The target is the ribonuclease P protein component from Mogibacterium.

Target sequence: MLRKSTLRKQQDFKLAYNKGESKVSRFMVVIYRKNNLPYSRIAYVSSKKVGNSVKRNRSRRLMKESYRLLNRRIRNGYDVVFIARNSINGHKCDEVRRSMYGVLRAANLLDSKGL

Starting nanobody, numbered sequentially along the chain: EVQLLESGGGLVQPGGSLRLSCAASGRTDGIFIMAWFRQAPGKERELVSEILYGGTAFYADSVKGRFTISRDNSKNTLYLQMNSLKPEDTAVYYCNAEDLATIDSTEYWGQGTLVTVSS

Predicted complex (target, then binder):
């Protein structure tokens, strides 16, 4: 399974923000846009409103770990940006993972693997 | 390289209303989050409200039901409608924008506009 797909270029972030759709959960916003690639690209972003660099790094790590622990993957062909909300502070991976699952389900981004 | 210019502050009596504006210029195409902060004398700057590009808004508890944030993306302009103003709302109000086109965002701040609520 290829896992090289990290969203990195400023232009691709801007397209997702300006042309994409969004869903909100307690701890994060997901922004997503069809990318016409055979794979999806993912980024984890933390707003300055989350706090200092320690809190922002933790928020990104929590979202990365939450996705790693999901039993479903994001379906191919999307650029996806997770943005941590400041409400994520003080919460643990299980809570963040459940919030992530809910927002991905609401966005219809979960693959059918395991169904 | 984003410039933010606030306007609309002033002196108003308790119970009155004001509308703040913030015009954004420069390289605005990465700006996903815009917000209003305020700083009262002797206090730390606090978030008042924020709004996403798509219009989803969040409010501090102290202003819910009284303040309304909005944005016009075609004009790159942020608004704050402030109703039922109280003396506790007296502060310098700052426009904030975040460029989220990188993993670690860049913030931009306006110079502020003073709101005074006093009889």
């Amino acid at each position: 399974m290829l896992r090289k797909s990290t969203l990195r270029k400023q232009q691709d972030f801007k397209l997702a923000y300006n042309k994409g759709e969004s869903k909100v959960s307690r701890f994060m916003v997901v922004i997503y846009r069809k990318n016409n690639l055979p794979y999806s690209r993912i980024a984890y972003v933390s707003s300055k409103k989350v706090g200092n660099s320690v809190k922002r790094n933790r928020s990104r790590r929590l979202m990365k770990e939450s996705y790693r622990l999901l039993n479903r993957r994001i379906r191919n062909g999307y650029d996806v940006v997770f943005i941590a909300r400041n409400s994520i502070n003080g919460h643990k991976c299980d809570e963040v993972r459940r919030s992530m699952y809910g927002v991905l389900r609401a966005a219809n981004l979960l693959d059918s693997k395991g169904l | 390289e984003v410039q933010l210019l606030e306007s609309g502050g002033g002196l108003v009596q308790p119970g009155g209303s004001l509308r703040l504006s913030c015009a954004a210029s420069g390289r605005t195409d990465g700006i996903f989050i815009m917000a209003w902060f305020r700083q009262a004398p002797g206090k730390e700057r606090e978030l008042v409200s924020e709004i996403l590009y798509g219009g989803t808004a969040f409010y501090a508890d102290s202003v819910k039901g009284r303040f309304t944030i909005s944005r016009d993306n075609s004009k790159n302009t942020l608004y704050l409608q402030m109703n039922s103003l109280k003396p506790e709302d007296t502060a310098v109000y700052y426009c904030n924008a975040e460029d989220l086109a990188t993993i670690d965002s860049t913030e931009y701040w306006g110079q502020g506009t003073l709101v005074t609520v006093s009889s």

All structures and binding effects here are model predictions, and experiments might show something different.

## Variant 1

What does D29->E + L100->F, in the binder's CDR1 and CDR3, do to the starting design?

Prediction: It scores about level, so the starting design remains the current lead. Binder E29 keeps aspartate's contacts with target K14 and N18. F100 retains the contacts with target Y17 and also reaches V45, S47 and I83, without a net benefit for the pair.

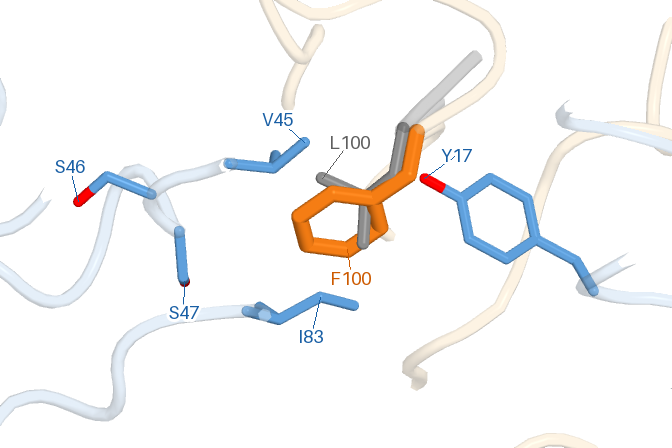
L100->F near target Y17, V45, S47 and I83, with the old side chain gray, the new one orange and target residues blue. The close-ups each come from a single predicted structure, whose polar contacts are dashed; the discussion ignores those that don't recur across predictions.

## Variant 2

How does the binder fare with A101->E + D104->Q in CDR3?

Prediction: The pair is predicted to weaken binding and is dropped. Binder A101 rested against target Q10 and K14, while D104 had no consistent partner. The variant cannot be placed reliably, so its contacts offer no explanation.

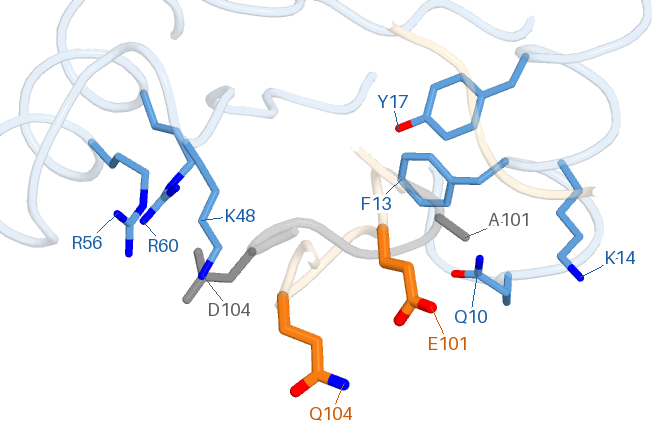
A101->E + D104->Q near target Q10, K14, K48 and R60.

## Variant 3

What follows from Y53->K + T102->G, in CDR2 and CDR3?

Prediction: This variant is predicted to strengthen binding and becomes the current lead. Binder K53 hydrogen-bonds to target N18, where tyrosine simply leaned against it. G102 gives up threonine's contact with target Q10 and only grazes F13 and V45. Either the new bond or a less crowded loop could be responsible.

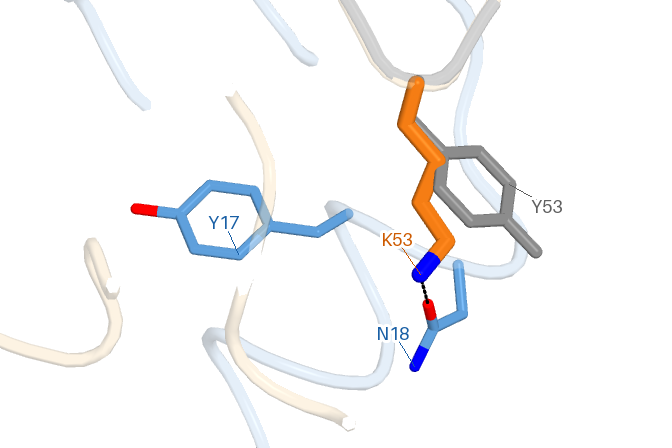
Y53->K beside target Y17 and N18.

## Variant 4

Does K53->H in CDR2 make a difference?

Prediction: Modelled binding is essentially unchanged, and K53 stays. Histidine keeps the hydrogen bond to target N18 and also lies against that residue, suggesting that either polar side chain can serve here.

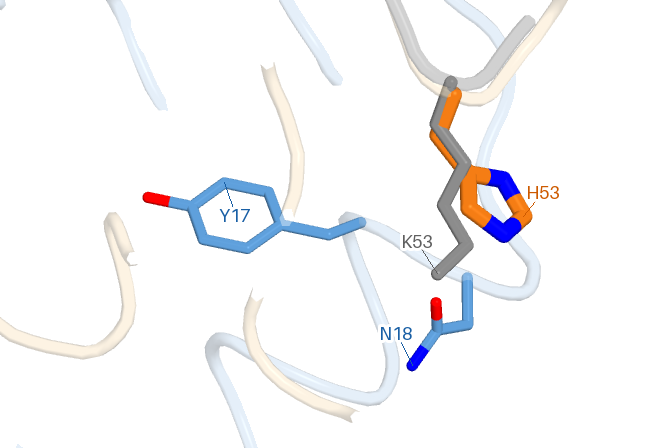
K53->H beside target Y17 and N18.

## Variant 5

What happens with S105->Y in CDR3?

Prediction: It is predicted to destabilize the complex greatly, so serine stays. Binder S105 formed hydrogen bonds with target K48 involving both backbones. The variant has no dependable modelled arrangement, though a bulky ring may be hard to fit so near the target chain.

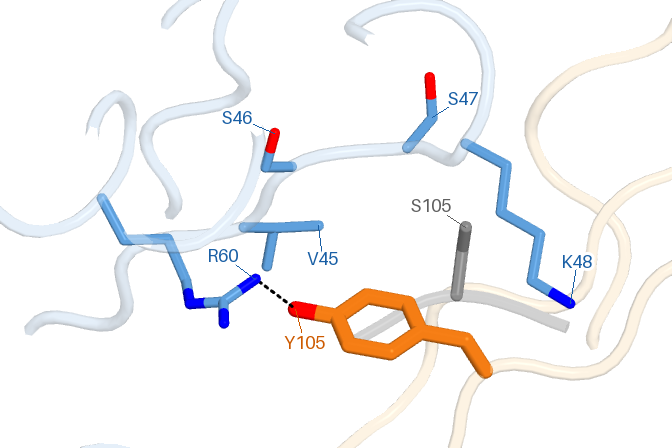
S105->Y near target S46, S47, K48 and R60.

## Variant 6

Where does L100->Y + G102->L in CDR3 leave the design?

Prediction: It scores below the current lead and is set aside. Binder Y100 keeps target Y17 and trades I83 for V45 and S47, while L102 merely brushes target Q10 and F13. Binder E98 and S105 lose contacts with target K48, and binder A101 leaves target K14. The added bulk may displace the loop.

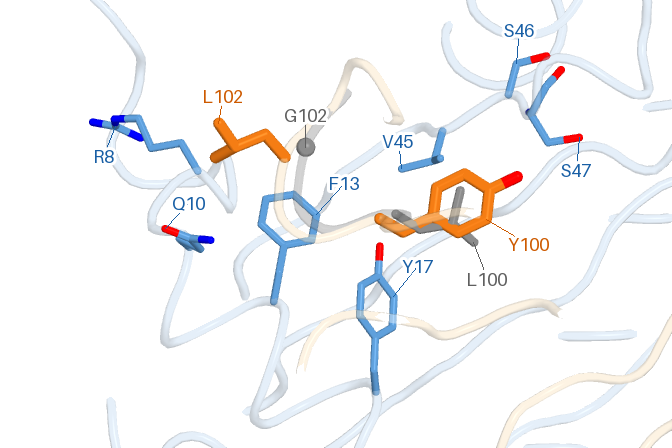
L100->Y + G102->L near target Q10, F13, Y17, V45 and S47.

## Variant 7

What is the effect of S105->E in CDR3?

Prediction: Glutamate is predicted to weaken binding and is not kept. Serine's hydrogen bonds with target K48 give way to glancing contacts with S46, K48, R56 and R60. Despite these basic neighbours, the acid forms no salt bridge.

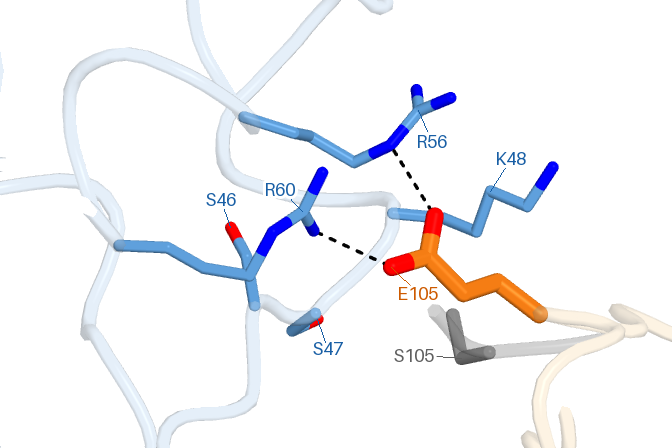
S105->E near target S46, K48, R56 and R60.

## Variant 8

How does E107->D, a shorter acid in CDR3, compare?

Prediction: The two score about alike, and E107 stays. Aspartate scarcely reaches target K48, which glutamate lay against, and binder S105 loses its backbone hydrogen bond to that lysine. These particular contacts seem dispensable here.

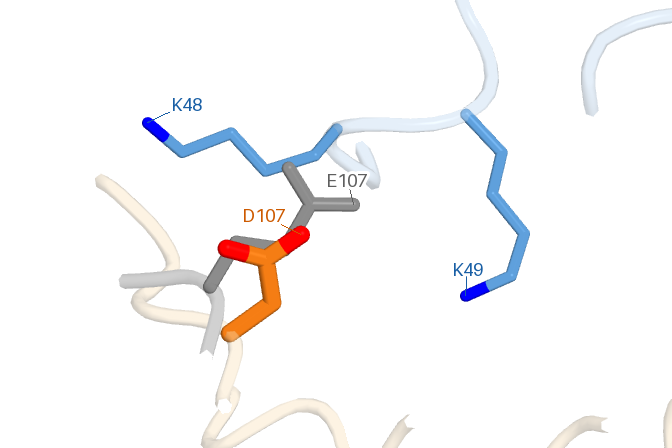
E107->D beside target K48 and K49.

## Variant 9

What comes of D29->N + K53->R, in CDR1 and CDR2?

Prediction: The pair is predicted to destabilize the complex and is discarded. Neutral binder N29 loses the salt bridge to target K14 and only skims N18. R53 bonds to the backbone of target Y17 instead of to N18. A backbone bond to Y17 also passes from binder L100 to G102, and A101 leaves target K14. Neither substitution can be blamed alone.

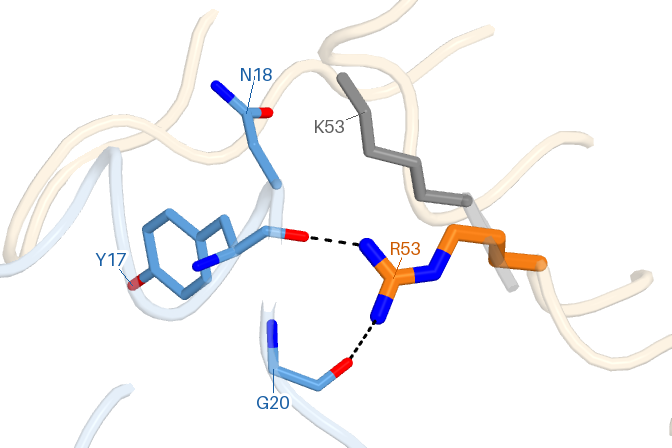
K53->R near target Y17, N18 and G20.

## Variant 10

How does the complex respond to L52->Y in CDR2?

Prediction: Tyrosine is predicted to stabilize the complex and joins the current lead. It preserves leucine's contact with target V29 and adds a hydrogen bond to R85, which also gains a salt bridge from binder E50. A ring with a hydroxyl plausibly suits this partly hydrophobic, partly charged patch. Elsewhere, binder G102 gains backbone bonds to target Q10 and Y17, while binder D29 releases target K14 and N18.

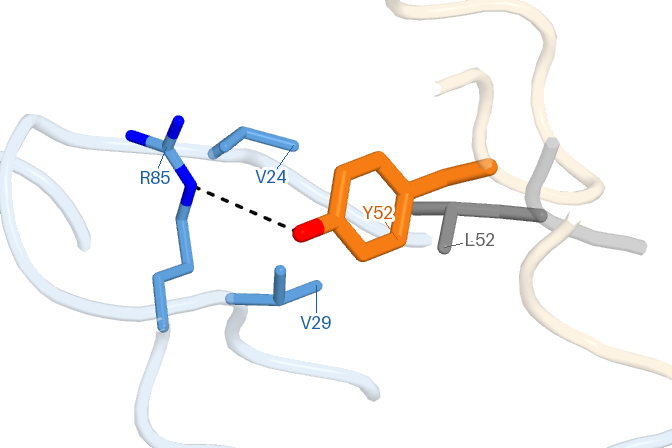
L52->Y beside target V24, V29 and R85.

## Variant 11

What does N96->E at the base of CDR3 do?

Prediction: It scores below the current lead, so N96 stays. A hydrogen bond to target K49 becomes a salt bridge, and binder L47 meets that lysine, but binder E107 loses its own bridge to it. Binder G102 and I103 also lose contacts with target Q10 and V45, respectively. Another acid may just compete for an already engaged lysine.

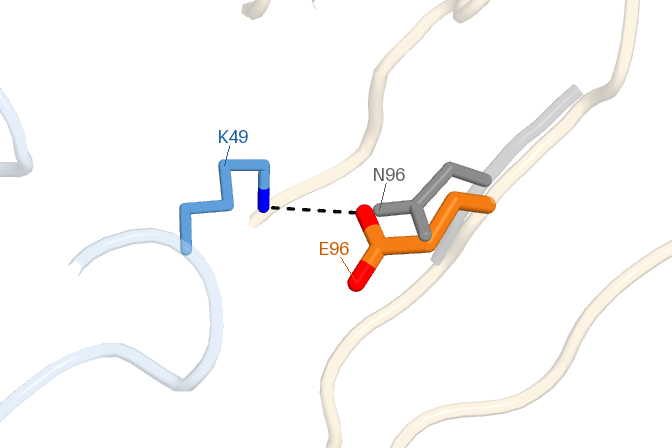
N96->E beside target K49.

## Variant 12

How does F32->L + G54->S, in CDR1 and CDR2, turn out?

Prediction: Together they are predicted to strengthen binding, and both are carried forward. Binder L32 sits against target Y17 and I31, where phenylalanine met I31 and I83. S54 hydrogen-bonds to target S22, where glycine had no lasting contact. Binder D29 recovers its contacts, while E50 and G102 lose their recent bonds. The gain could come from either substitution.

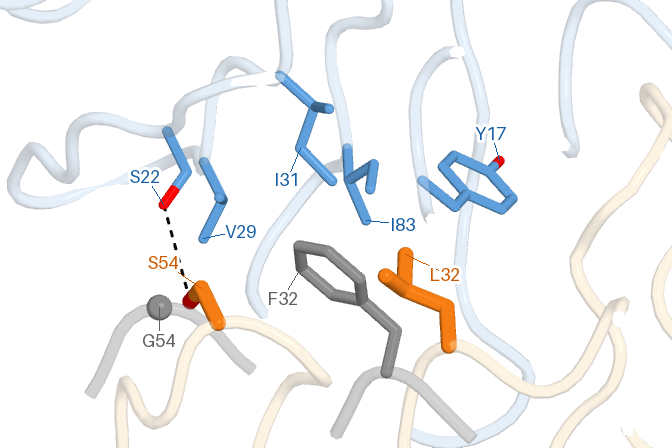
F32->L + G54->S near target Y17, S22, I31 and I83.

## Variant 13

What results from E98->S + L100->I in CDR3?

Prediction: The variant scores far below the current lead and is dropped. Binder E98 hydrogen-bonded to target S47 and the K48 backbone and formed a salt bridge with K49; serine offers only a hydrogen bond to K49. I100 touches target Y17 and V45 but lacks leucine's backbone bond to Y17. Losing the glutamate's network is a likely cause, though it is not tested alone.

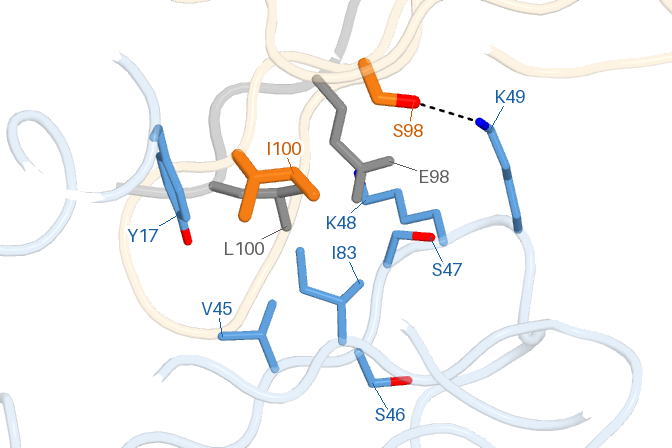
E98->S + L100->I near target Y17, V45, S47, K48 and K49.

## Variant 14

What if CDR1 takes L32->D?

Prediction: This is predicted to weaken binding sharply, and leucine stays. Aspartate still meets target Y17 but loses I31. Binder D32 and D99 form salt bridges with target K14 as binder D29 loses its own. The new charge pairs apparently cannot repay the cost of an acid at a hydrophobic patch.

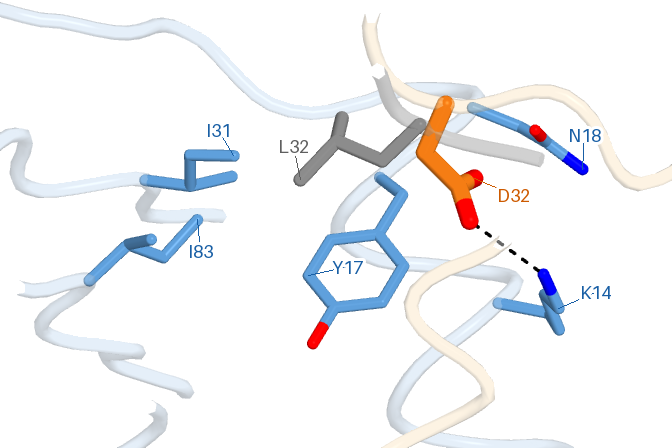
L32->D near target K14, Y17, I31 and I83.

## Variant 15

How does L100->F in CDR3 fare by itself?

Prediction: It scores above the current lead and is adopted. Leucine contacted target Y17; phenylalanine loses the backbone bond there but spans Y17, V45 and I83, probably filling this hydrophobic surface better. Binder E50, Y52 and S54 gain contacts with target R85, V24 and E21, respectively, while binder D29 disengages. The same substitution brought no gain in variant 1, so its companion there or the surrounding sequence seems to matter.

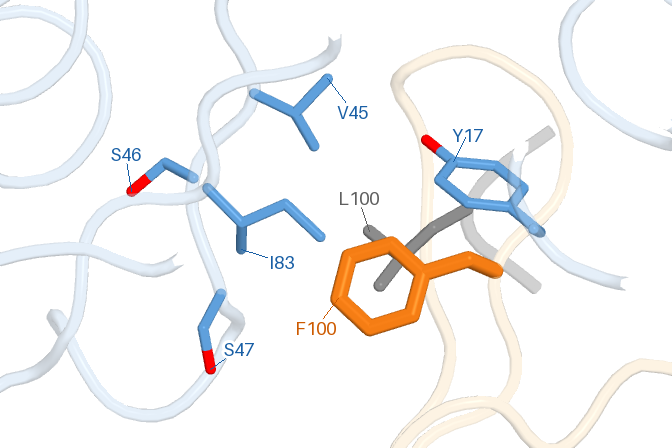
L100->F near target Y17, V45 and I83.

## Variant 16

What is the consequence of Y52->K in CDR2?

Prediction: Lysine is predicted to destabilize the complex severely, so Y52 stays. The ring lay across target V24 and V29. No reliable placement emerges for the variant, but a positive charge seems ill suited to these valines and the nearby target R85.

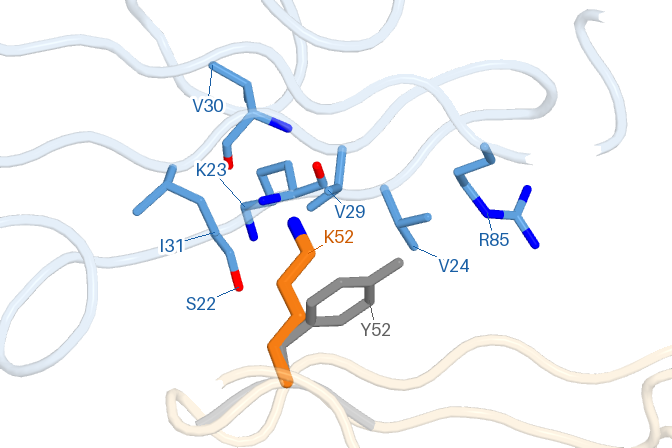
Y52->K laid onto the earlier design's pose, near target V24, V29 and R85.

## Variant 17

Does I103->T in CDR3 alter the result?

Prediction: Expected binding holds steady, and I103 is retained. Threonine meets target F13 and V45 as isoleucine does, so a smaller branched side chain appears adequate.

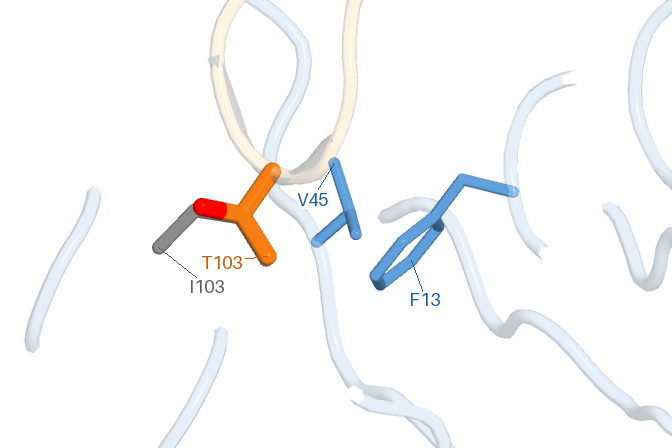
I103->T beside target F13 and V45.

## Variant 18

What happens when G102->T restores the original CDR3 residue?

Prediction: The reversal is predicted to weaken binding greatly, so glycine stays. Its backbone bond to target Y17 is replaced by a faint touch on Q10. Binder D29 re-engages, but E50, Y52 and S54 lose target R85, V24 and E21, respectively. A side chain here may shift how the whole binder sits, which would also fit variants 3 and 6.

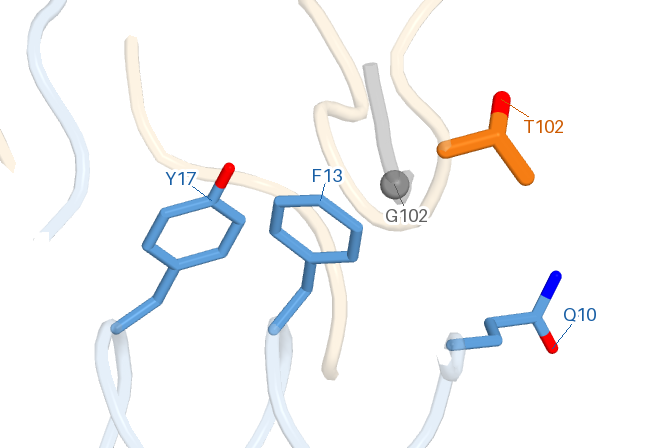
G102->T near target Q10, F13 and Y17.

## Variant 19

How does T56->L in CDR2 compare?

Prediction: It scores below the current lead and is not adopted. Threonine hydrogen-bonded to both the side chain and backbone of target S22. Leucine touches target V24 and V29 but cannot supply those bonds, which probably explains the loss. Binder E50, Y52 and K53 also lose contacts.

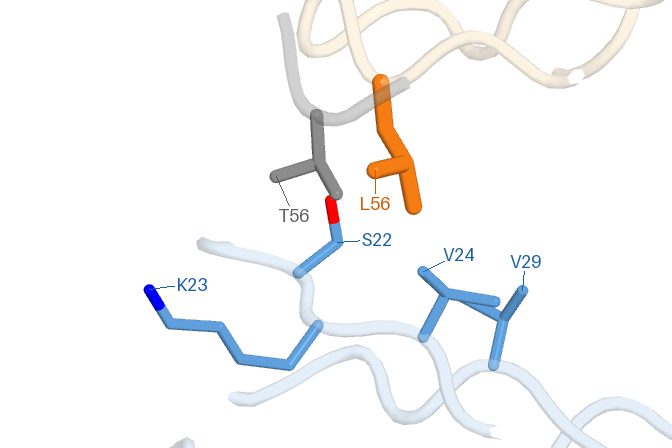
T56->L near target S22, V24 and V29.

## What this target wants

The best design is variant 15, which carries F32->L + L52->Y + Y53->K + G54->S + L100->F + T102->G. It scores far above the start, and its interface is modelled with confidence.

Final sequence: EVQLLESGGGLVQPGGSLRLSCAASGRTDGILIMAWFRQAPGKERELVSEIYKSGTAFYADSVKGRFTISRDNSKNTLYLQMNSLKPEDTAVYYCNAEDFAGIDSTEYWGQGTLVTVSS

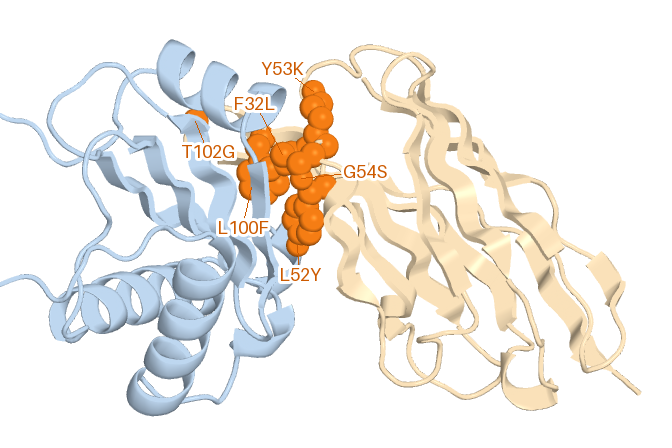
The whole final complex, with the target pale blue, the binder pale orange and side chains that differ from the start as orange spheres.

The predictions favor a hydrophobic centre, with binder L32 and F100 covering target Y17, I31, V45 and I83. Beside them, they favor glycine at binder position 102, whose backbone bonds to target Y17, and accept isoleucine or threonine at 103.

In CDR2, they favor aromatic Y52 over target V24 and V29, and small hydroxyl-bearing residues at 54 and 56 for target S22. Lysine or histidine at 53 serves target N18. Binder E50 and F58 meet target R85, though neither is varied. At target S47 to K49, the favored arrangement is acidic binder residues at 98 and 107 with a neutral N96.

The predictions argue against an acid at binder position 32 or 96, lysine at 52, leucine at 56, a side chain at 102, and tyrosine or glutamate in place of S105. They also show that a new salt bridge need not help, especially when it displaces an existing one.